# Substitutions in a nanobody against a putative pre-16S rRNA nuclease

The target is a bacterial protein annotated as a putative pre-16S rRNA nuclease.

Target sequence: MIKTVLGFDFGTKYIGVAVGYTSPLMAQPLTSLIAQKGEPPWKEIDTLIKTWSPDALIVGMPLNMDGSEQPMTQSAGLFSENLKQRFHLPIFAVDERLTTIEARARLFSSGGYKALQKKAIDSVSAQLIVEMWLESTRYE

Starting nanobody: QLQLVESGGGLVQAGGSMRLSCAASGSISRSKMGWHRQAPGKQRELVAAIQVGVTDYDDSVKGRFTISRDNTKNTVYLQMNSLKVEDTAVYYCARFSLLFNEPDYWGQGTQVTVSS

This is the structural model for those sequences.
């Protein structure tokens, strides 16, 4: 049974990270990682995986609003394949349309414009990705 | 209850191609779906899996088989090219449980026989 997950909001410059739990269902933002020249910071990712000991990894798939793929969709897919090969953990994918808009709204509601920092937005976007995955487990 | 119905199996010569279909009775757009196979005397094994933006293949079929889906038809496909006699098996469609990462719904299976 999957108990702990790490979720990733993949980007070529920044990767948002969050942790999630299945009992009780909850997610919390962790951090935003810096990718250099499109290369994920694999040492920092390894440290997070060792620290949190997740049973699975969740990756958001950025789609256009009409559901079609964009260049970032293929980059997120490659990131997912690299995670699988490096860490040998189950990988789940989540359709992440509108997560950035929702992340900004959530942060603004809790702390106004001062809460709208890029690092916070990235990590809350990852939190939303994990929450979408967790919500899907409730319909099984 | 989700129902999965496979079709498209049959007899094919080695080197040939075949496409399997798996029709679902409900939405599969958020689901991890897979094709498994069971050859005589062997354990059922995962052949291919699909999620949004992510596919995965057993090494024995990589480059020859392609999994895809059409969410508007709630259908998953397995395109099998360059078929070999060792691909002979009953092929099953499955949906994965997210919490256990293992199949929780199975189709009845469709026979694929590859003759030399």
């Amino acid at each position: 049974m999957i108990k702990t997950v790490l979720g990733f909001d993949f980007g070529t410059k920044y990767i948002g990270v969050a942790v999630g739990y299945t009992s009780p269902l909850m997610a919390q933002p962790l951090t935003s990682l810096i990718a250099q020249k499109g290369e994920p910071p694999w040492k920092e990712i390894d440290t997070l995986i060792k620290t949190w000991s997740p049973d699975a990894l969740i990756v958001g798939m950025p789609l256009n609003m009409d559901g079609s793929e964009q260049p970032m969709t293929q980059s997120a897919g490659l990131f997912s394949e690299n995670l699988k090969q490096r860490f040998h953990l189950p990988i789940f994918a989540v359709d992440e349309r509108l997560t950035t808009i929702e992340a900004r709204a959530r942060l603004f509601s809790s702390g106004g414009y001062k809460a709208l920092q890029k690092k916070a937005i990235d990590s809350v976007s990852a939190q939303l990705i994990v929450e979408m995955w967790l919500e899907s487990t409730r319909y099984e | 209850q989700l129902q999965l119905v496979e079709s498209g199996g049959g007899l094919v010569q080695a080197g040939g191609s075949m496409r399997l279909s798996c029709a679902a009775s409900g939405s599969i757009s958020r689901s991890k779906m897979g094709w498994h196979r069971q050859a005589p005397g062997k354990q059922r094994e995962l052949v291919a899996a699909i999620q949004v933006g992510v596919t995965d293949y057993d090494d024995s079929v990589k480059g020859r088989f392609t999994i895809s889906r059409d969410n508007t038809k709630n259908t998953v496909y397995l395109q099998m090219n360059s078929l070999k006699v060792e691909d002979t098996a009953v092929y099953y469609c499955a949906r994965f449980s997210l919490l256990f990462n293992e199949p929780d719904y199975w189709g009845q299976g469709t026979q694929v026989t590859v003759s030399s």

The site centers on a target strand running from Ile91 to Asp95, with neighboring helices and both ends of the chain. The nanobody approaches it mainly through two loops, CDR2 and CDR3, and is numbered sequentially rather than by an antibody scheme. All structures and changes in binding described here are predicted, not measured. Each variant is compared with the template, the best design so far.

## Val52→Gly + Leu99→Ile

In CDR2, Val52 rests against target Met61, Leu63, Ala93 and Val94. In CDR3, Leu99 touches target Thr22 and Thr137 and shares a backbone hydrogen bond with Ile2.

If you make both substitutions, predicted binding drops sharply. The variant cannot be placed reliably on the target. Glycine removes a hydrophobic side chain and isoleucine branches closer to the backbone, but their effects cannot be separated.

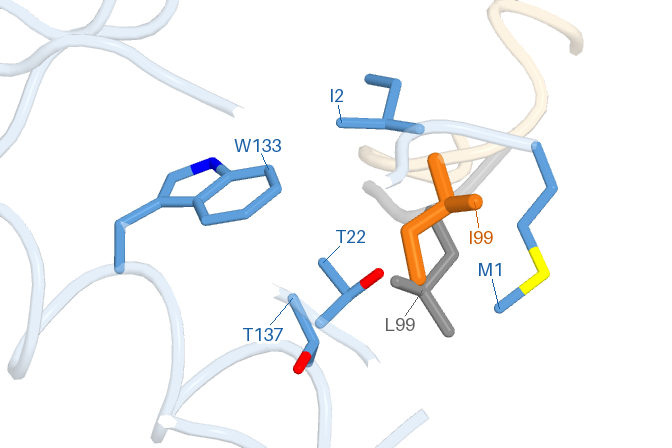
Leu99→Ile is overlaid on the template's pose, with the old side chain gray, the new one orange, and target Met1, Ile2, Thr22, Trp133 and Thr137 blue. In every panel, a dashed line is a polar contact in that particular model; the discussion ignores those that don't recur across predictions.

## Asp56→His

Asp56 of CDR2 forms a salt bridge with target Lys84.

Judged against the template, this variant's modelled hold is far looser, and no dependable complex emerges. Histidine carries no negative charge, so the lost salt bridge is a likely cause.

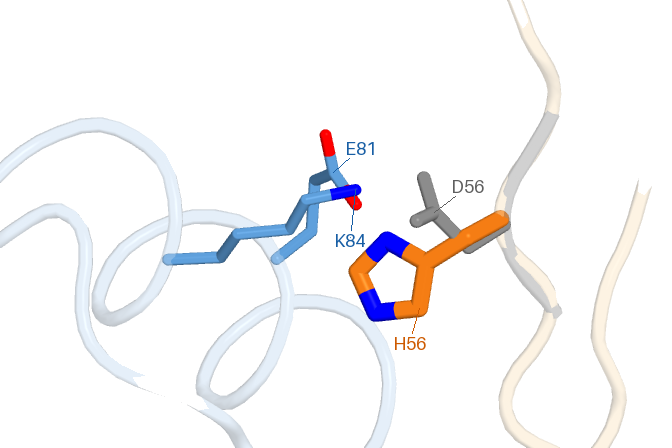
Asp56→His is overlaid on the template's pose near target Glu81 and Lys84.

## Ser97→Lys

Ser97 of CDR3 hydrogen-bonds to target Glu140.

In this variant, predicted recognition is much poorer, leaving the binding geometry uncertain. Although lysine complements glutamate in charge, it may be too long to fit where serine does.

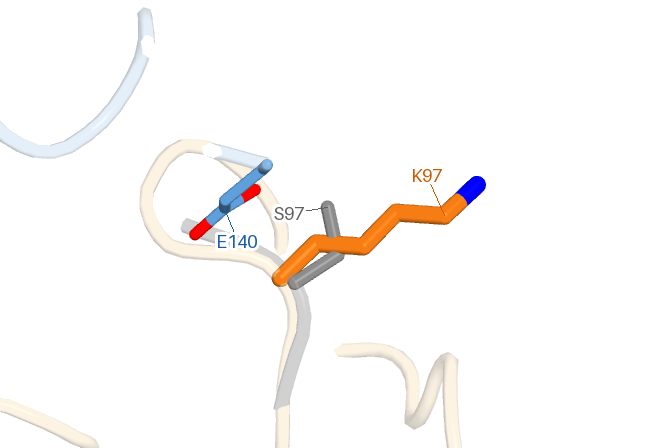
Ser97→Lys is overlaid on the template's pose beside target Glu140.

## Leu98→Met

Leu98 of CDR3 lies against target Phe92, Trp133, Ser136, Thr137 and Glu140, and its backbone hydrogen-bonds to Glu140.

According to the prediction, Leu98→Met makes the binder better at holding the target, and this variant becomes the template. Methionine keeps the hydrogen bond and still meets Phe92, Trp133 and Glu140. It gains no partners, but its flexible, unbranched chain may fit the aromatic rings more comfortably.

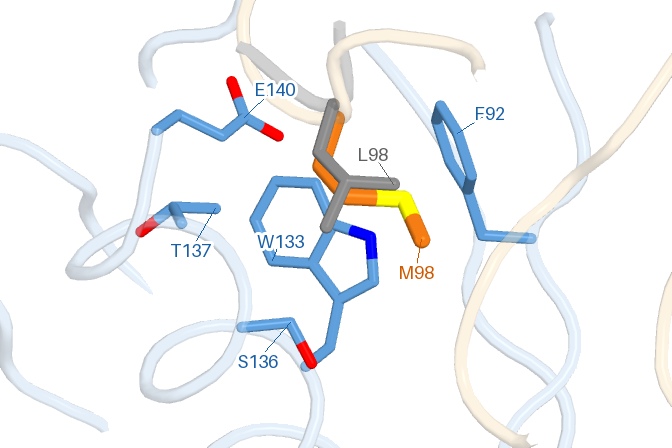
Leu98→Met is shown among target Phe92, Trp133, Ser136, Thr137 and Glu140.

## Phe100→Pro

Phe100 of CDR3 leans on target Met1.

If you put proline here, computed binding falls steeply, and no reliable pose is found. Proline restricts the backbone and may distort the loop that presents binder Met98 and Leu99.

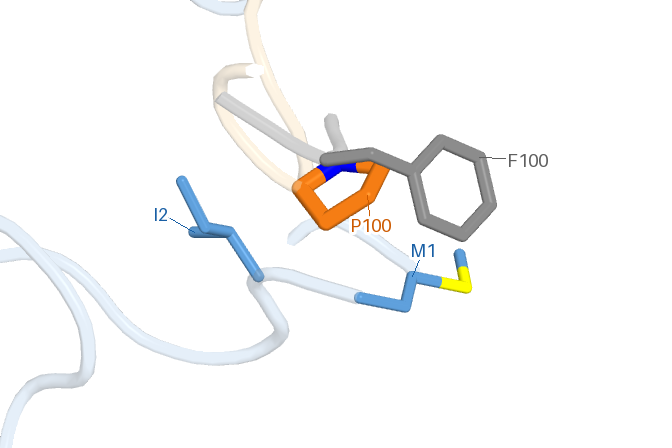
Phe100→Pro is overlaid on the template's pose near target Met1 and Ile2.

## Gly53→Ala + Val54→Leu

These CDR2 residues only graze the target, Gly53 at Met61, Glu69, Thr73 and Gly77, and Val54 at Met61, Ser80 and Ala93.

Against the template, the predicted hold is firmer, and both substitutions are carried forward. Ala53 now meets target Glu69, and Leu54 settles against Ser80 and Ala93. Binder Val52 exchanges target Leu63 for Asp95. Modest enlargement probably fills spare room, although neither substitution can be credited alone.

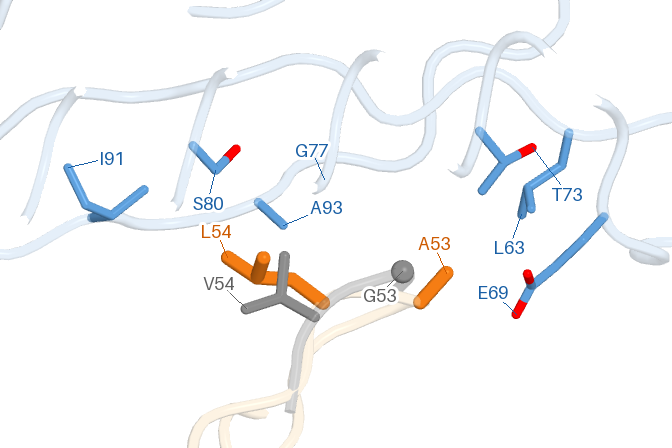
Gly53→Ala + Val54→Leu is shown with target residues including Glu69, Ser80 and Ala93.

## Leu99→Val

In this template, Leu99 touches target Thr22 and Thr137, while its backbone hydrogen-bonds to both Ile2 and Glu140.

In the valine variant, modelled recognition is far poorer. Both hydrogen bonds and the Thr137 contact remain, but target Met1 replaces Thr22 as a partner. The shorter side chain probably fills the space less well.

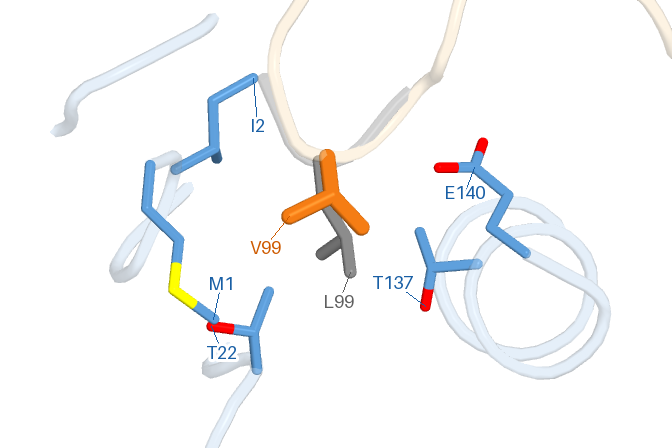
Leu99→Val is shown with target Met1, Ile2, Thr22, Thr137 and Glu140.

## Leu99→Glu

This substitution puts a charge where leucine meets target Thr22 and Thr137.

By prediction, it makes the binder much worse at holding the target. The backbone bonds survive, but both threonine contacts disappear and the new carboxylate lies near target Glu140. Lost packing and charge repulsion probably both contribute.

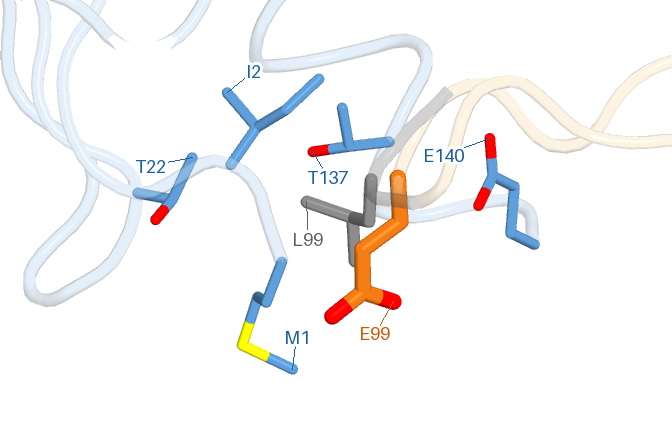
Leu99→Glu is shown with target Met1, Ile2, Thr22, Thr137 and Glu140.

## Leu99→Tyr

Here an aromatic ring replaces the leucine beside target Thr22 and Thr137.

If you make this substitution, expected binding goes down sharply. Tyrosine reaches both threonines as well as target Met1 and Glu140, but loses the backbone bond to Glu140. The ring may displace the loop; touching more residues need not mean fitting better.

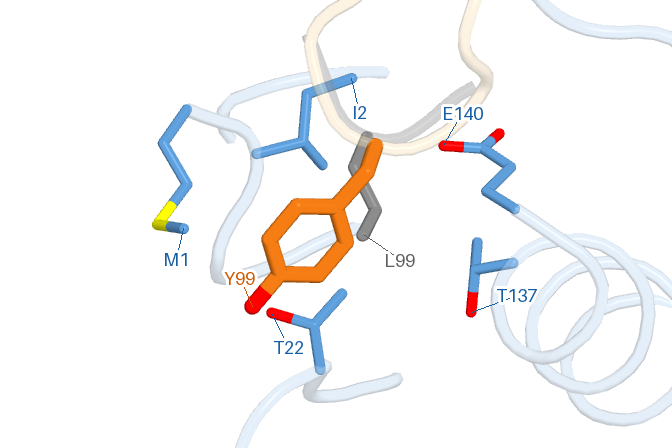
Leu99→Tyr is shown with target Met1, Ile2, Thr22, Thr137 and Glu140.

## Phe96→Trp

Phe96 of CDR3 makes no steady contact with the target.

The variant's computed hold is neither appreciably firmer nor looser, and the template keeps phenylalanine. Tryptophan finds no steady partner either, which probably explains the tolerance.

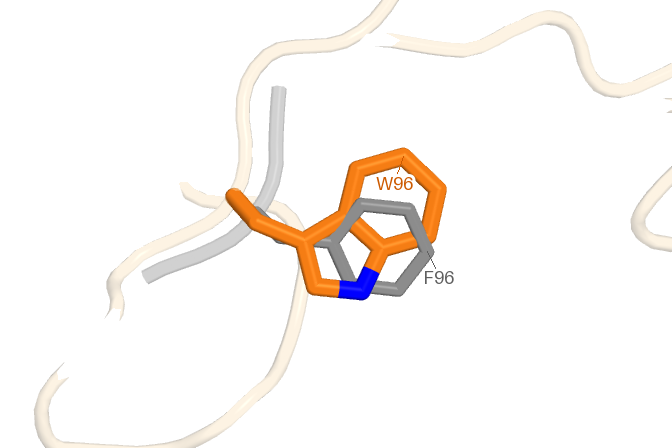
Phe96→Trp is shown with no target residue close enough to draw.

## Arg30→Trp

Arg30 of CDR1 brushes target Met132 and Ser136.

In this variant, predicted recognition is poorer. Tryptophan lies more fully against both residues, so the contacts do not explain the decline.

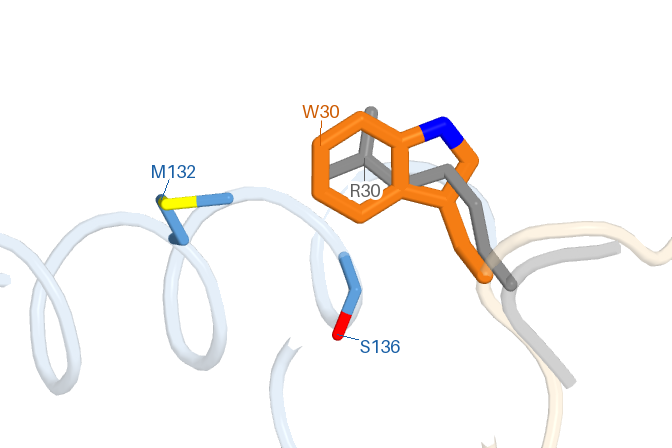
Arg30→Trp is shown beside target Met132 and Ser136.

## Arg30→Trp + Leu99→Phe

This variant replaces both the arginine near target Met132 and Ser136 and the leucine against Thr22 and Thr137.

According to the prediction, the pair makes the binder far worse at holding the target, with no trustworthy pose. Arg30→Trp alone costs less, suggesting that phenylalanine adds to the damage, perhaps through its bulk.

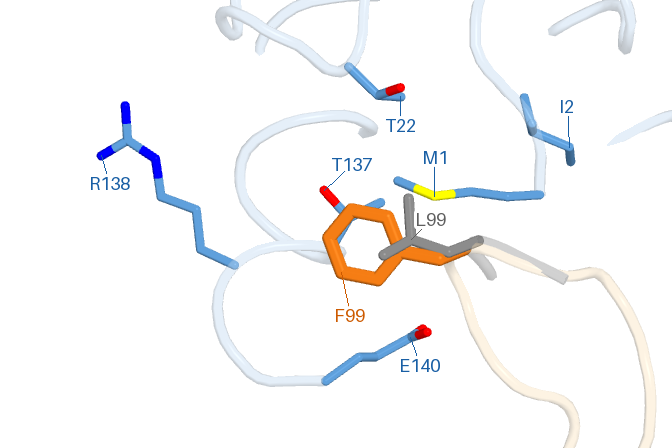
Leu99→Phe is overlaid on the template's pose near target residues including Thr22, Thr137 and Glu140.

## Ala53→Phe + Leu54→Tyr

Binder Ala53 touches target Glu69, and Leu54 touches target Ser80 and Ala93.

If you make both aromatic, modelled binding goes down. Phe53 meets target Leu63 and Glu69, while Tyr54 leaves Ala93, contacts Met61, Ser80 and Ile91, and hydrogen-bonds to Glu81. The added contacts do not explain the loss, though two rings may crowd the loop.

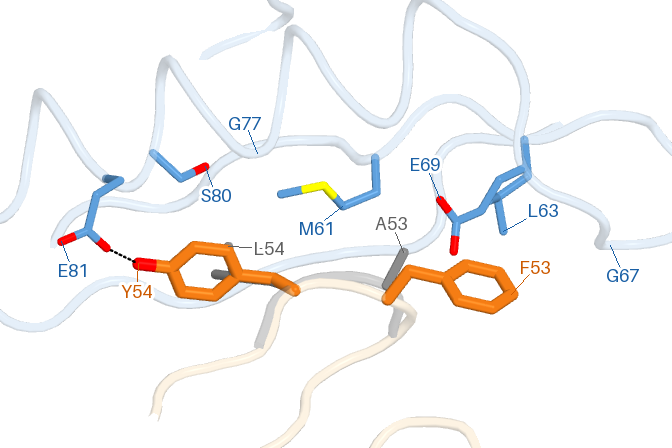
Ala53→Phe + Leu54→Tyr is shown with target residues including Met61, Leu63, Glu69, Ser80 and Glu81.

## Phe100→Thr

A small polar side chain replaces the ring resting on target Met1.

Judged against the template, the predicted hold is firmer, and threonine is carried forward. Thr100 only skims target Ile2, but contacts shift elsewhere. Binder Lys32 gains a hydrogen bond to the target's Ile91 backbone, Leu54 reaches target Met61, and Asp56 presses against target Lys84. Meanwhile, Met98 stops packing against target Glu140, and Leu99 loses target Thr22 and its backbone bond to Glu140. Removing the ring may let the whole nanobody seat better.

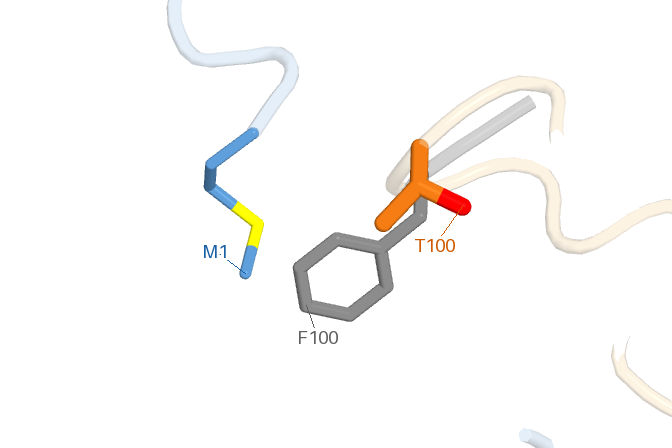
Phe100→Thr is shown beside target Met1.

## Thr100→Lys

Thr100, in glancing contact with target Ile2, gives way to a long, charged residue.

In the lysine variant, computed recognition is poorer. Lys100 rests on target Met1, as phenylalanine does, and most of the preceding shifts reverse, including the bond from binder Lys32. A side chain that leans on Met1 may therefore favor a less effective seating.

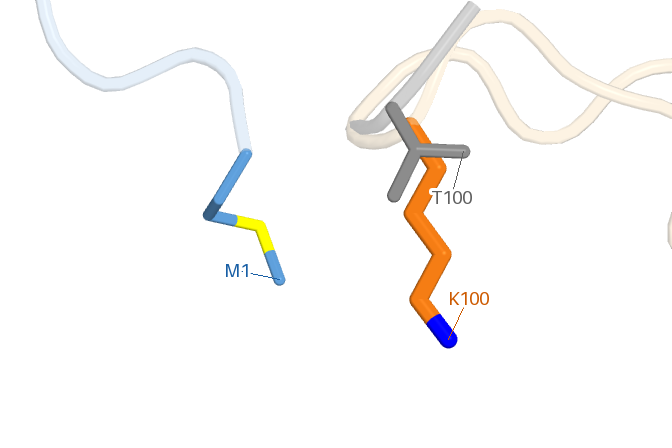
Thr100→Lys is shown beside target Met1.

## Gly53→Ala + Val54→Leu + Leu98→Met + Phe100→Thr

The best design carries these four substitutions and is predicted to bind far better than the starting nanobody, with a confidently modelled interface.

Final sequence: QLQLVESGGGLVQAGGSMRLSCAASGSISRSKMGWHRQAPGKQRELVAAIQVALTDYDDSVKGRFTISRDNTKNTVYLQMNSLKVEDTAVYYCARFSMLTNEPDYWGQGTQVTVSS

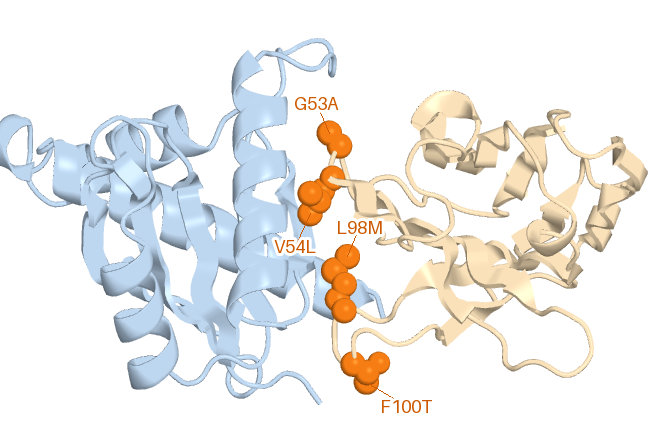
The final complex is shown with the target pale blue, the binder pale orange and the substituted side chains as orange spheres.

The predictions favor a binder that covers the target's strand with well-fitted, largely hydrophobic side chains. In CDR2, Gln51 and Val52 lie over target Ala93, supported by the moderately sized pair Ala53 and Leu54. In CDR3, flexible Met98 suits target Phe92 and Trp133, and leucine at position 99, against target Thr137, is preferred to every alternative tried. Threonine, compact and clear of target Met1, is the best residue tested at position 100.

The favored polar links join binder Asp56 to target Lys84, Ser97 to target Glu140, and Lys32, Gln51 and the Leu99 backbone to the target's backbone. The predictions argue against losing the negative charge at binder position 56, lysine at 97, proline or lysine at 100, tryptophan at 30, and paired aromatic rings at 53 and 54.